The starting design is an 89-residue minibinder that rests its second helix against a helix of a bacterial ABC transporter substrate-binding protein. A long binder loop and the third helix extend the interface across neighbouring target loops. All structures and binding outcomes here are computed predictions, and none comes from an assay.

Target sequence: MSKTLFASLLGACALTLPMLPAAANDVLAAAQAEGEYVSYGMSDDWVNLGTIFETIETKFGLKHTDTDMTSAEEITHLLAEKDAPVMDIADIGYDFLGRLLENDLAASYKNASWDSIPDQYKDPDGRWASSYWGAIAFLVNTDKVAVAPQTWNDLLKPEYKDQVCSRDPRVSTYATASVLAAAYANGGGEDNVQPGLDWFQQLRDSGNLREGVVLNVASVQKGECPISLVYDFDGFAKRDATGLPLDVIIPTDGTVGMLFAQYISAVAPHENAAKVAIDFLFSDEGQALLADGYAHPTRDIALSDEVKAKTLPASAYANVHFPSNLPAFSAAIKSIAEGWDKLAK

Starting binder sequence: MSRQEEILASIRANFKRNVRKAAEEGMSLDTFEDFFIAAMAEAFRQMRREDGEPEGNYDDIEDVPEDEFVEMKKEILEEFRRYQEELEE

Backbone model:
């Protein structure tokens, strides 16, 4: 199985570019000789990544392809492709970073903006860094919901009968994060997820919970979920894509900030192009483009007036809980799945 | 049987054929789970492409029957865990 589990192929290219400082010229010139980079899990319509990749091509002449993948798929493809590597860079959920590191799948690279990334958002050894995060939020259709909920406890009120959509947290990462968020709101956290599980049991018992509805543009346009649990940036994106009267509400009693991390493959076939792409993603311009996609950049950059007009002020995010560390977050995720198995239907 | 049920049955059969070998080759439970989740995600994404549907959520498996997915995952991981225990004896 180990031999048949891992197998694949290689490639190369060349070009010329303007002069930069000696070290930067060497990397940029090598990247342009490589001519391209390949990503996993970085689709064009996710957090404005399509604009980022187009800008990289315009500025540096690097062609890009992406294969859409979940975080689990990234791990398995990297393991299978070790001897014939394909991928250069990827986006992965925080909860998979432990497996990424345990299997030595990421290169060490401290990008050009490294010192300006707060410590909580990066690996001290440079094997990953998060360029953006999103908060678990309520997406509310104001045509269907007379009084928008402001807290997790509000969702338990009888006025929200059959109106609150979530997926099973054993299937969906945002649903898992929602259980943790509800735990923080109810006196728990990473060390004690039971208050979040109890809260969801109450939501189910009240008849307010509608399970199994996937949040995408089609389901939103059909109006299937008056209230959805979402990442805030995805809620804003759905508002824009549908034109519906959707409000994004950050629960004031607490929520979770989910980190999305980027890394370079330990065996990247286009390692210099990968570095150029990662440096751009963390640059002032790349961070601003992520904010145009409603993500929260991890570097302190000025937001445009347009983004400010379409999103929430910083004060709305006063009670966001980030992962403490990889082992603590992983243990919380496992505890949620185990506890969910025990809930009454 | 629905297409979703056929996909689940195919994946179940494949994993049952390979669970012992994966344990014997020293795969961790977490890595084995990642392969199971990946197989499900790939199959349901392929079904969406064949039907002309948009690809789906990047971190979630769209269109999967959730109860059946969870029950099958529990069955397969428990079988893997049992083989790990046998090898330790």

The binder's second helix lies along target A72, E73, T76 and L79. In the loop, binder Y58 packs against target W46, while binder D60 pairs with target R167. The third helix covers target R170 and V171. Each mutant is made from the incumbent, the best design so far, and compared with it.

## Mutant 1

Problem: Rank Y to E at binder position 58 against the incumbent. Which is predicted to bind more strongly?

Solution: Neither; they look equivalent. In the loop, Y58 packs against target S43, W46 and D68 and hydrogen-bonds to target D45. Glutamate keeps only the W46 contact and brings its negative charge near target D234. That this costs nothing apparent suggests the tyrosine contributes little. The incumbent stays.

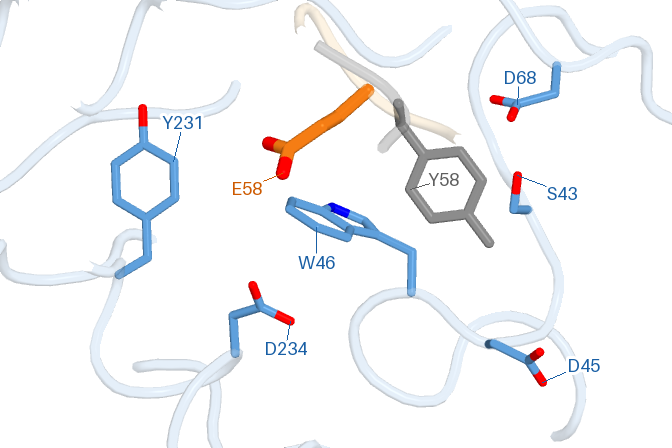
Y to E at binder position 58 near target S43, D45, W46, D68 and D234, with the old side chain gray, the new one orange and target residues blue. These views use one predicted model apiece and draw its polar contacts as dashes; the discussion ignores those that don't recur across predictions.

## Mutant 2

Problem: Rate K to L at binder position 21 as positive, negative or null for predicted affinity.

Solution: Null, most likely. This position lies in the first helix, and neither side chain makes lasting contact with the target. Binder Y58 loses its contacts with target S43 and D45, again at no evident cost. The substitution is not kept.

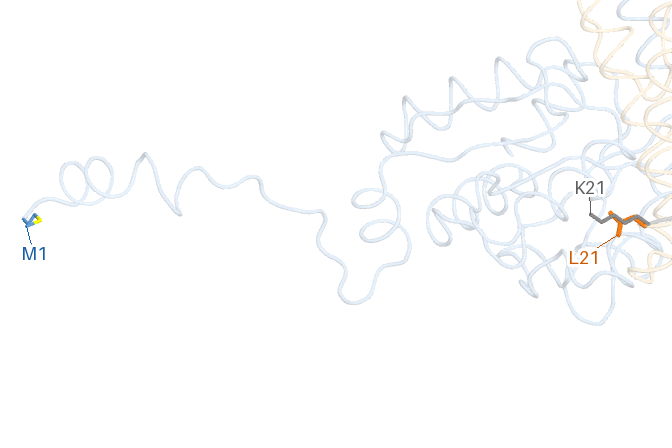
K to L at binder position 21, shown with target M1.

## Mutant 3

Problem: Does A to F at binder position 41 make this a better binder?

Solution: No, a worse one is predicted. A41, in the second helix, fits against target E73. Phenylalanine meets target T70 instead, and the binder shifts, with its Y58 leaving target S43, D45 and W46 for T70. The ring is probably too bulky for a place where the helices approach closely. Alanine stays.

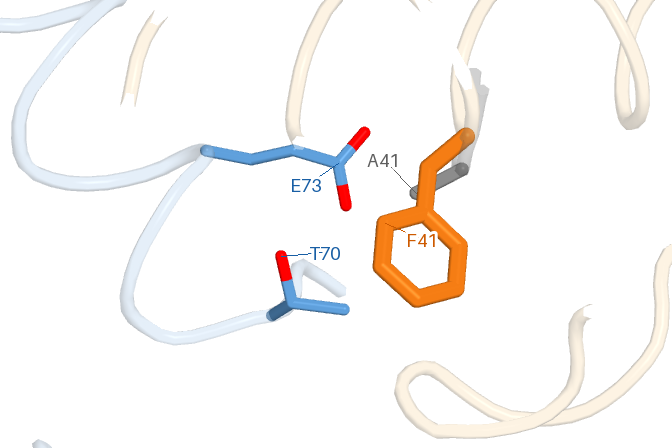
A to F at binder position 41, beside target T70 and E73.

## Mutant 4

Problem: Predict the consequence of R to W at binder position 45 for target engagement.

Solution: Probably weaker engagement. R45 reaches from the second helix to form a salt bridge with target E73. Tryptophan has no charge to offer and finds no stable partner. Binder N57 gains packing against target Y174, but that apparently cannot replace the ion pair. Arginine stays.

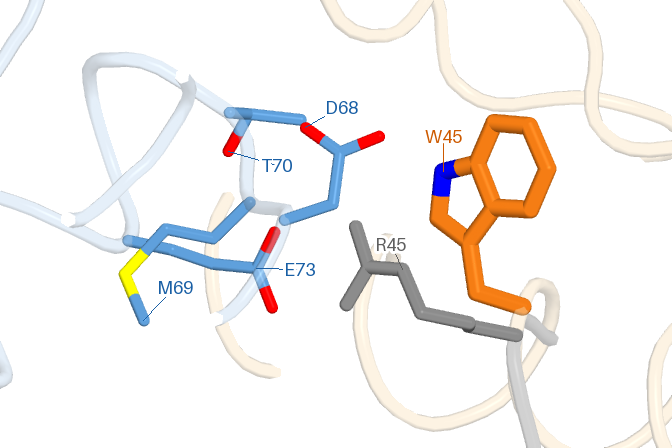
R to W at binder position 45, with target D68, M69, T70 and E73.

## Mutant 5

Problem: Rank T to I at binder position 31 against the incumbent. Which has the higher predicted affinity?

Solution: The mutant appears stronger. T31, in the second helix, only grazes target L79 and N103, whereas isoleucine packs against target L79 and R99. A larger, nonpolar side chain plausibly suits the leucine and the hydrocarbon stretch of the arginine. Although binder Y58 loses touch with target S43, this mutant becomes the incumbent.

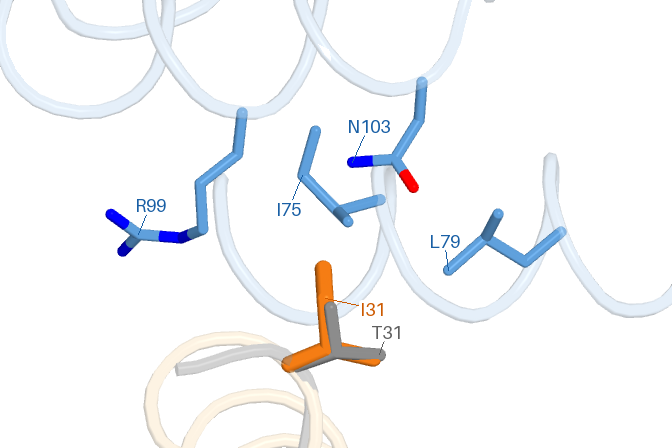
T to I at binder position 31, among target I75, L79, R99 and N103.

## Mutant 6

Problem: Is D to G at binder position 34 positive, negative or null for predicted affinity?

Solution: Strongly negative, most likely. D34, a helical turn from I31, packs against target A72 and R99 and forms a salt bridge with that arginine. Glycine gives all this up and merely brushes target T76. New salt bridges, from binder E33 to target R99 and binder D67 to target R170, do not rescue it. Lost charge, lost packing and glycine's tendency to loosen helices could each contribute. Aspartate stays.

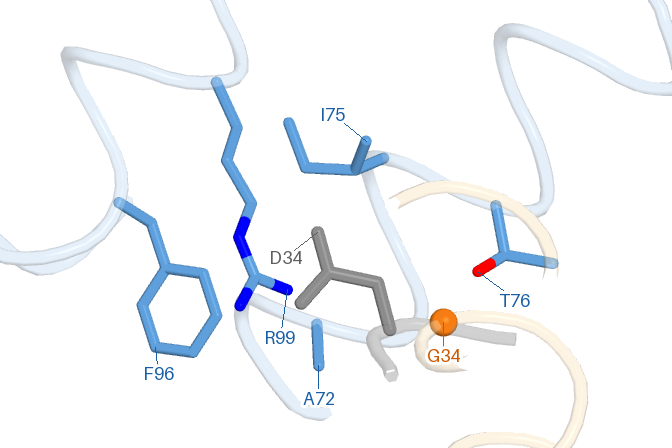
D to G at binder position 34, with target A72, T76, F96 and R99.

## Mutant 7

Problem: Does D to H at binder position 34 improve the binder?

Solution: No, it is predicted to bind far more weakly. Histidine keeps the packing against target A72 and R99 and adds target F96, but a hydrogen bond to R99 replaces the salt bridge. Binder E42 also loses its hydrogen bond to target H77. Since glycine and histidine both fare so poorly, the negative charge is probably what matters here. The incumbent is unchanged.

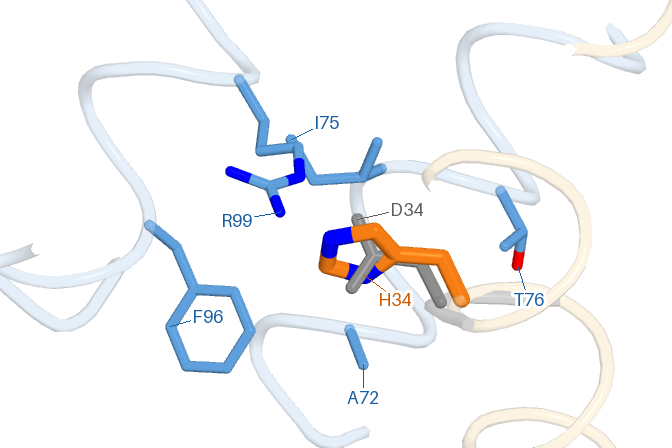
D to H at binder position 34, with target A72, T76, F96 and R99.

## Mutant 8

Problem: Predict how D to T at binder position 67 affects target engagement.

Solution: Probably no change. D67, in the third helix, forms a salt bridge with target K345 but also lies near the like charge of target D168. Threonine engages neither, so the lost attraction and the relieved repulsion may cancel. The substitution is set aside.

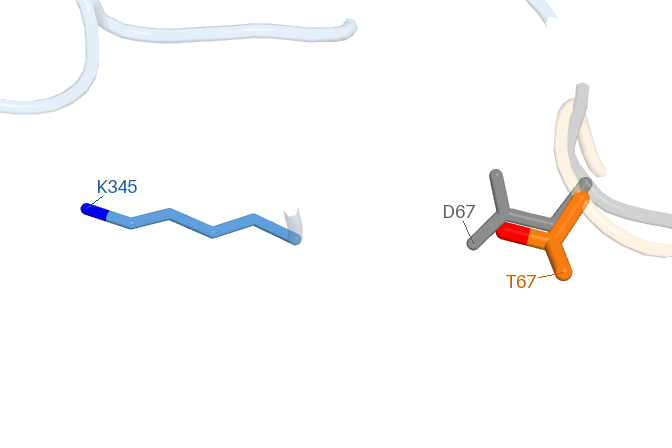
D to T at binder position 67, shown with target K345.

## Mutant 9

Problem: Rank R to Y at binder position 45 against the incumbent. Which is expected to bind more tightly?

Solution: The incumbent, by prediction. Tyrosine forfeits the salt bridge with target E73 and only skims target D68 and E73. Together with the tryptophan result, this suggests that the acidic patch prefers a positive charge to an aromatic ring. R45 remains.

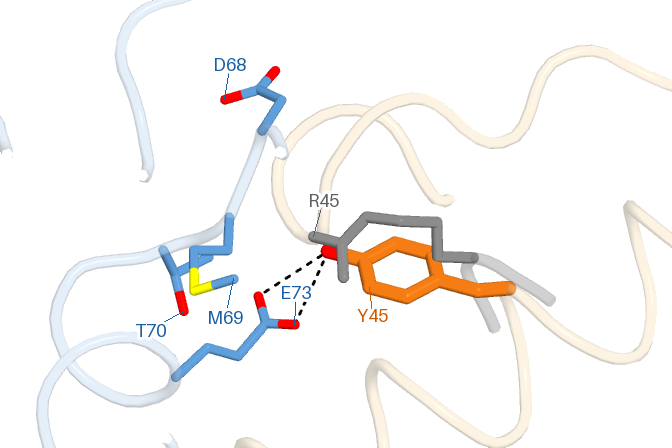
R to Y at binder position 45, with target D68, M69, T70 and E73.

## Mutant 10

Problem: Rate Y to K at binder position 58 as positive, negative or null for predicted affinity.

Solution: Positive, most likely. In the incumbent, Y58 packs only against target W46. Lysine keeps that contact, packs against target D91, forms a salt bridge with target E74, and hydrogen-bonds to the backbone of target G41, M69 and D91. Nearby, binder R45, N57 and D59 gain contacts with target D68, Y174 and S71 respectively, while binder D60 lets go of target S172.

The site appears to suit an ammonium group on a long, flexible arm, able to reach carboxylate and backbone oxygens. Tyrosine and glutamate both touch W46 but lack such a group, which may explain their earlier tie. This mutant becomes the incumbent, carrying I31 and K58.

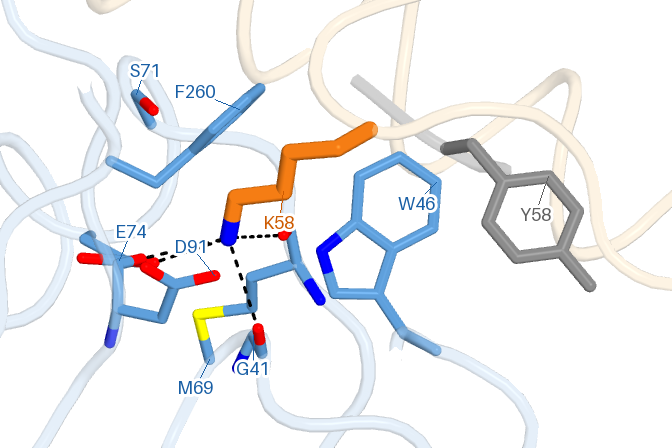
Y to K at binder position 58, among target G41, W46, M69, E74 and D91.

## Mutant 11

Problem: Does Q to K at binder position 84 make a better binder?

Solution: No, the prediction is for a worse one. Neither residue at this third-helix position has sustained contact with the target, so no direct interaction explains the result. Elsewhere, binder R45, K58 and D59 lose contacts with target D68, W46 and S71 respectively, while binder D59 gains target T173 and binder D60 regains target S172. The effect may be indirect. Glutamine stays.

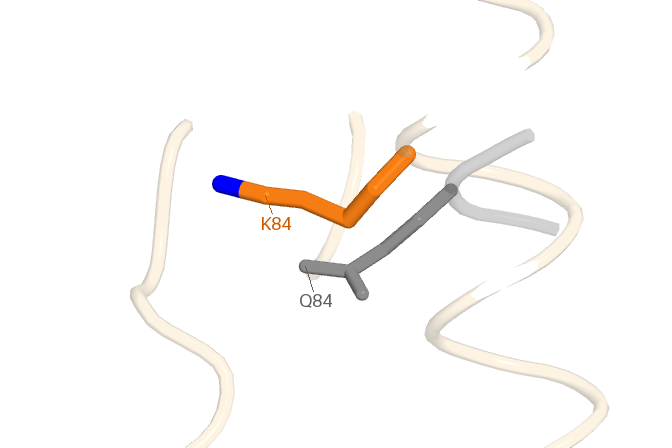
Q to K at binder position 84, with no target residue close enough to be drawn.

## Mutant 12

Problem: Predict what P to S at binder position 54 does to target engagement.

Solution: Engagement probably stays the same. Neither proline nor serine at this loop position settles against the target, and any added flexibility seems to matter little. The incumbent keeps P54.

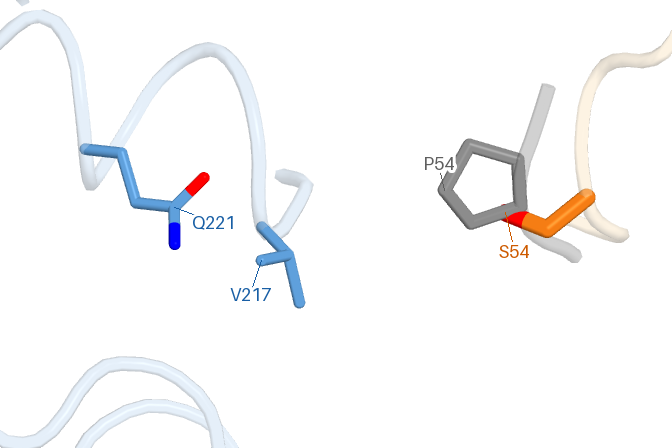
P to S at binder position 54, shown with target V217 and Q221.

## Mutant 13

Problem: Rank E to A at binder position 42 against the incumbent for predicted binding.

Solution: They look equivalent. E42, in the second helix, sits near the like charge of target E73. Alanine removes that charge but scarcely reaches E73. The repulsion may be mild, perhaps screened by water or by binder R45. The substitution is not kept.

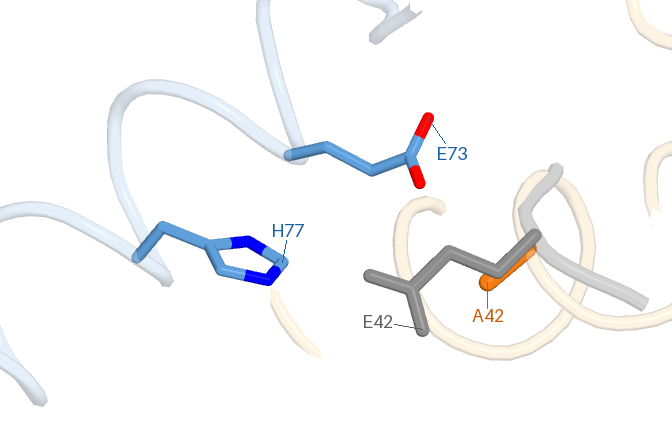
E to A at binder position 42, beside target E73 and H77.

## Mutant 14

Problem: Is D to Y at binder position 30 positive, negative or null for predicted affinity?

Solution: Negative, most likely. Both side chains pack against target R99 from the second helix, so the contacts do not explain the decline. One possibility is that aspartate benefits from nearby positive charge on target R99 and K334, the latter its salt-bridge partner in the starting design. D30 stays.

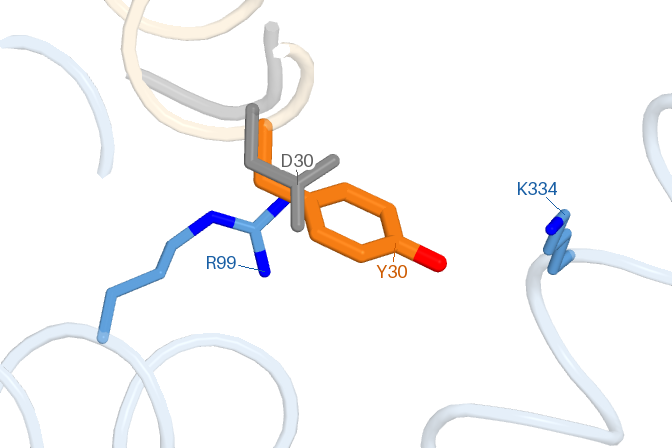
D to Y at binder position 30, with target R99 and K334.

## Mutant 15

Problem: Does E to Q at binder position 62 make this a better binder?

Solution: No, it is predicted to be no different. In the loop, E62 has only glancing contact with target R167 and N216, while glutamine packs against target V214. Binder D60 regains target S172, and binder I61 and V64 gain a backbone hydrogen bond and packing, respectively, with target V171. These additions apparently bring no net benefit, and the incumbent stays.

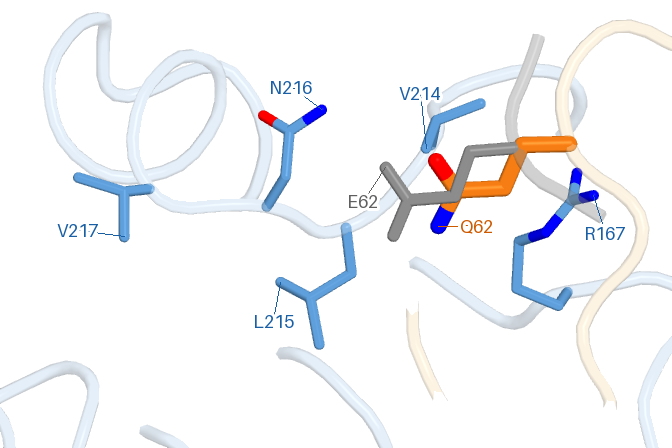
E to Q at binder position 62, near target R167, V214 and N216.

## The final design

The best design carries T to I at position 31 and Y to K at position 58. It is predicted to bind far more strongly than the starting design, with a confidently modelled interface.

Final binder sequence: MSRQEEILASIRANFKRNVRKAAEEGMSLDIFEDFFIAAMAEAFRQMRREDGEPEGNKDDIEDVPEDEFVEMKKEILEEFRRYQEELEE

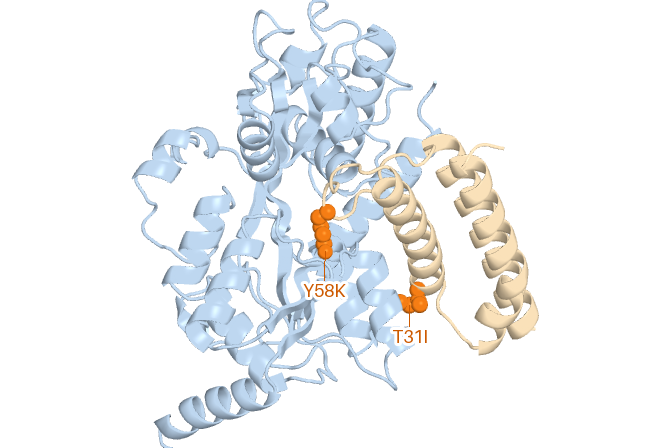
The final complex, with the target pale blue, the binder pale orange and the side chains that differ from the start as orange spheres.

## What this target wants

Along the binder's second helix, the predictions favor a nonpolar isoleucine at 31 against target L79 and R99, a negative charge at 34 paired with target R99, a small residue at 41, and a positive charge at 45 facing target D68 and E73. In the binder loop, they favor lysine at 58, reaching target E74 and the surrounding backbone oxygens. Binder F35, I37 and A38 add packing, and binder D60 and E66 pair with target R167, though these positions are untested.

The substitutions tried at binder positions 21, 42, 54, 62 and 67 make little predicted difference. The predictions argue most strongly against removing the charge at binder position 34. They also disfavor aromatic rings at 30, 41 and 45 and, for reasons that remain unclear, lysine at 84.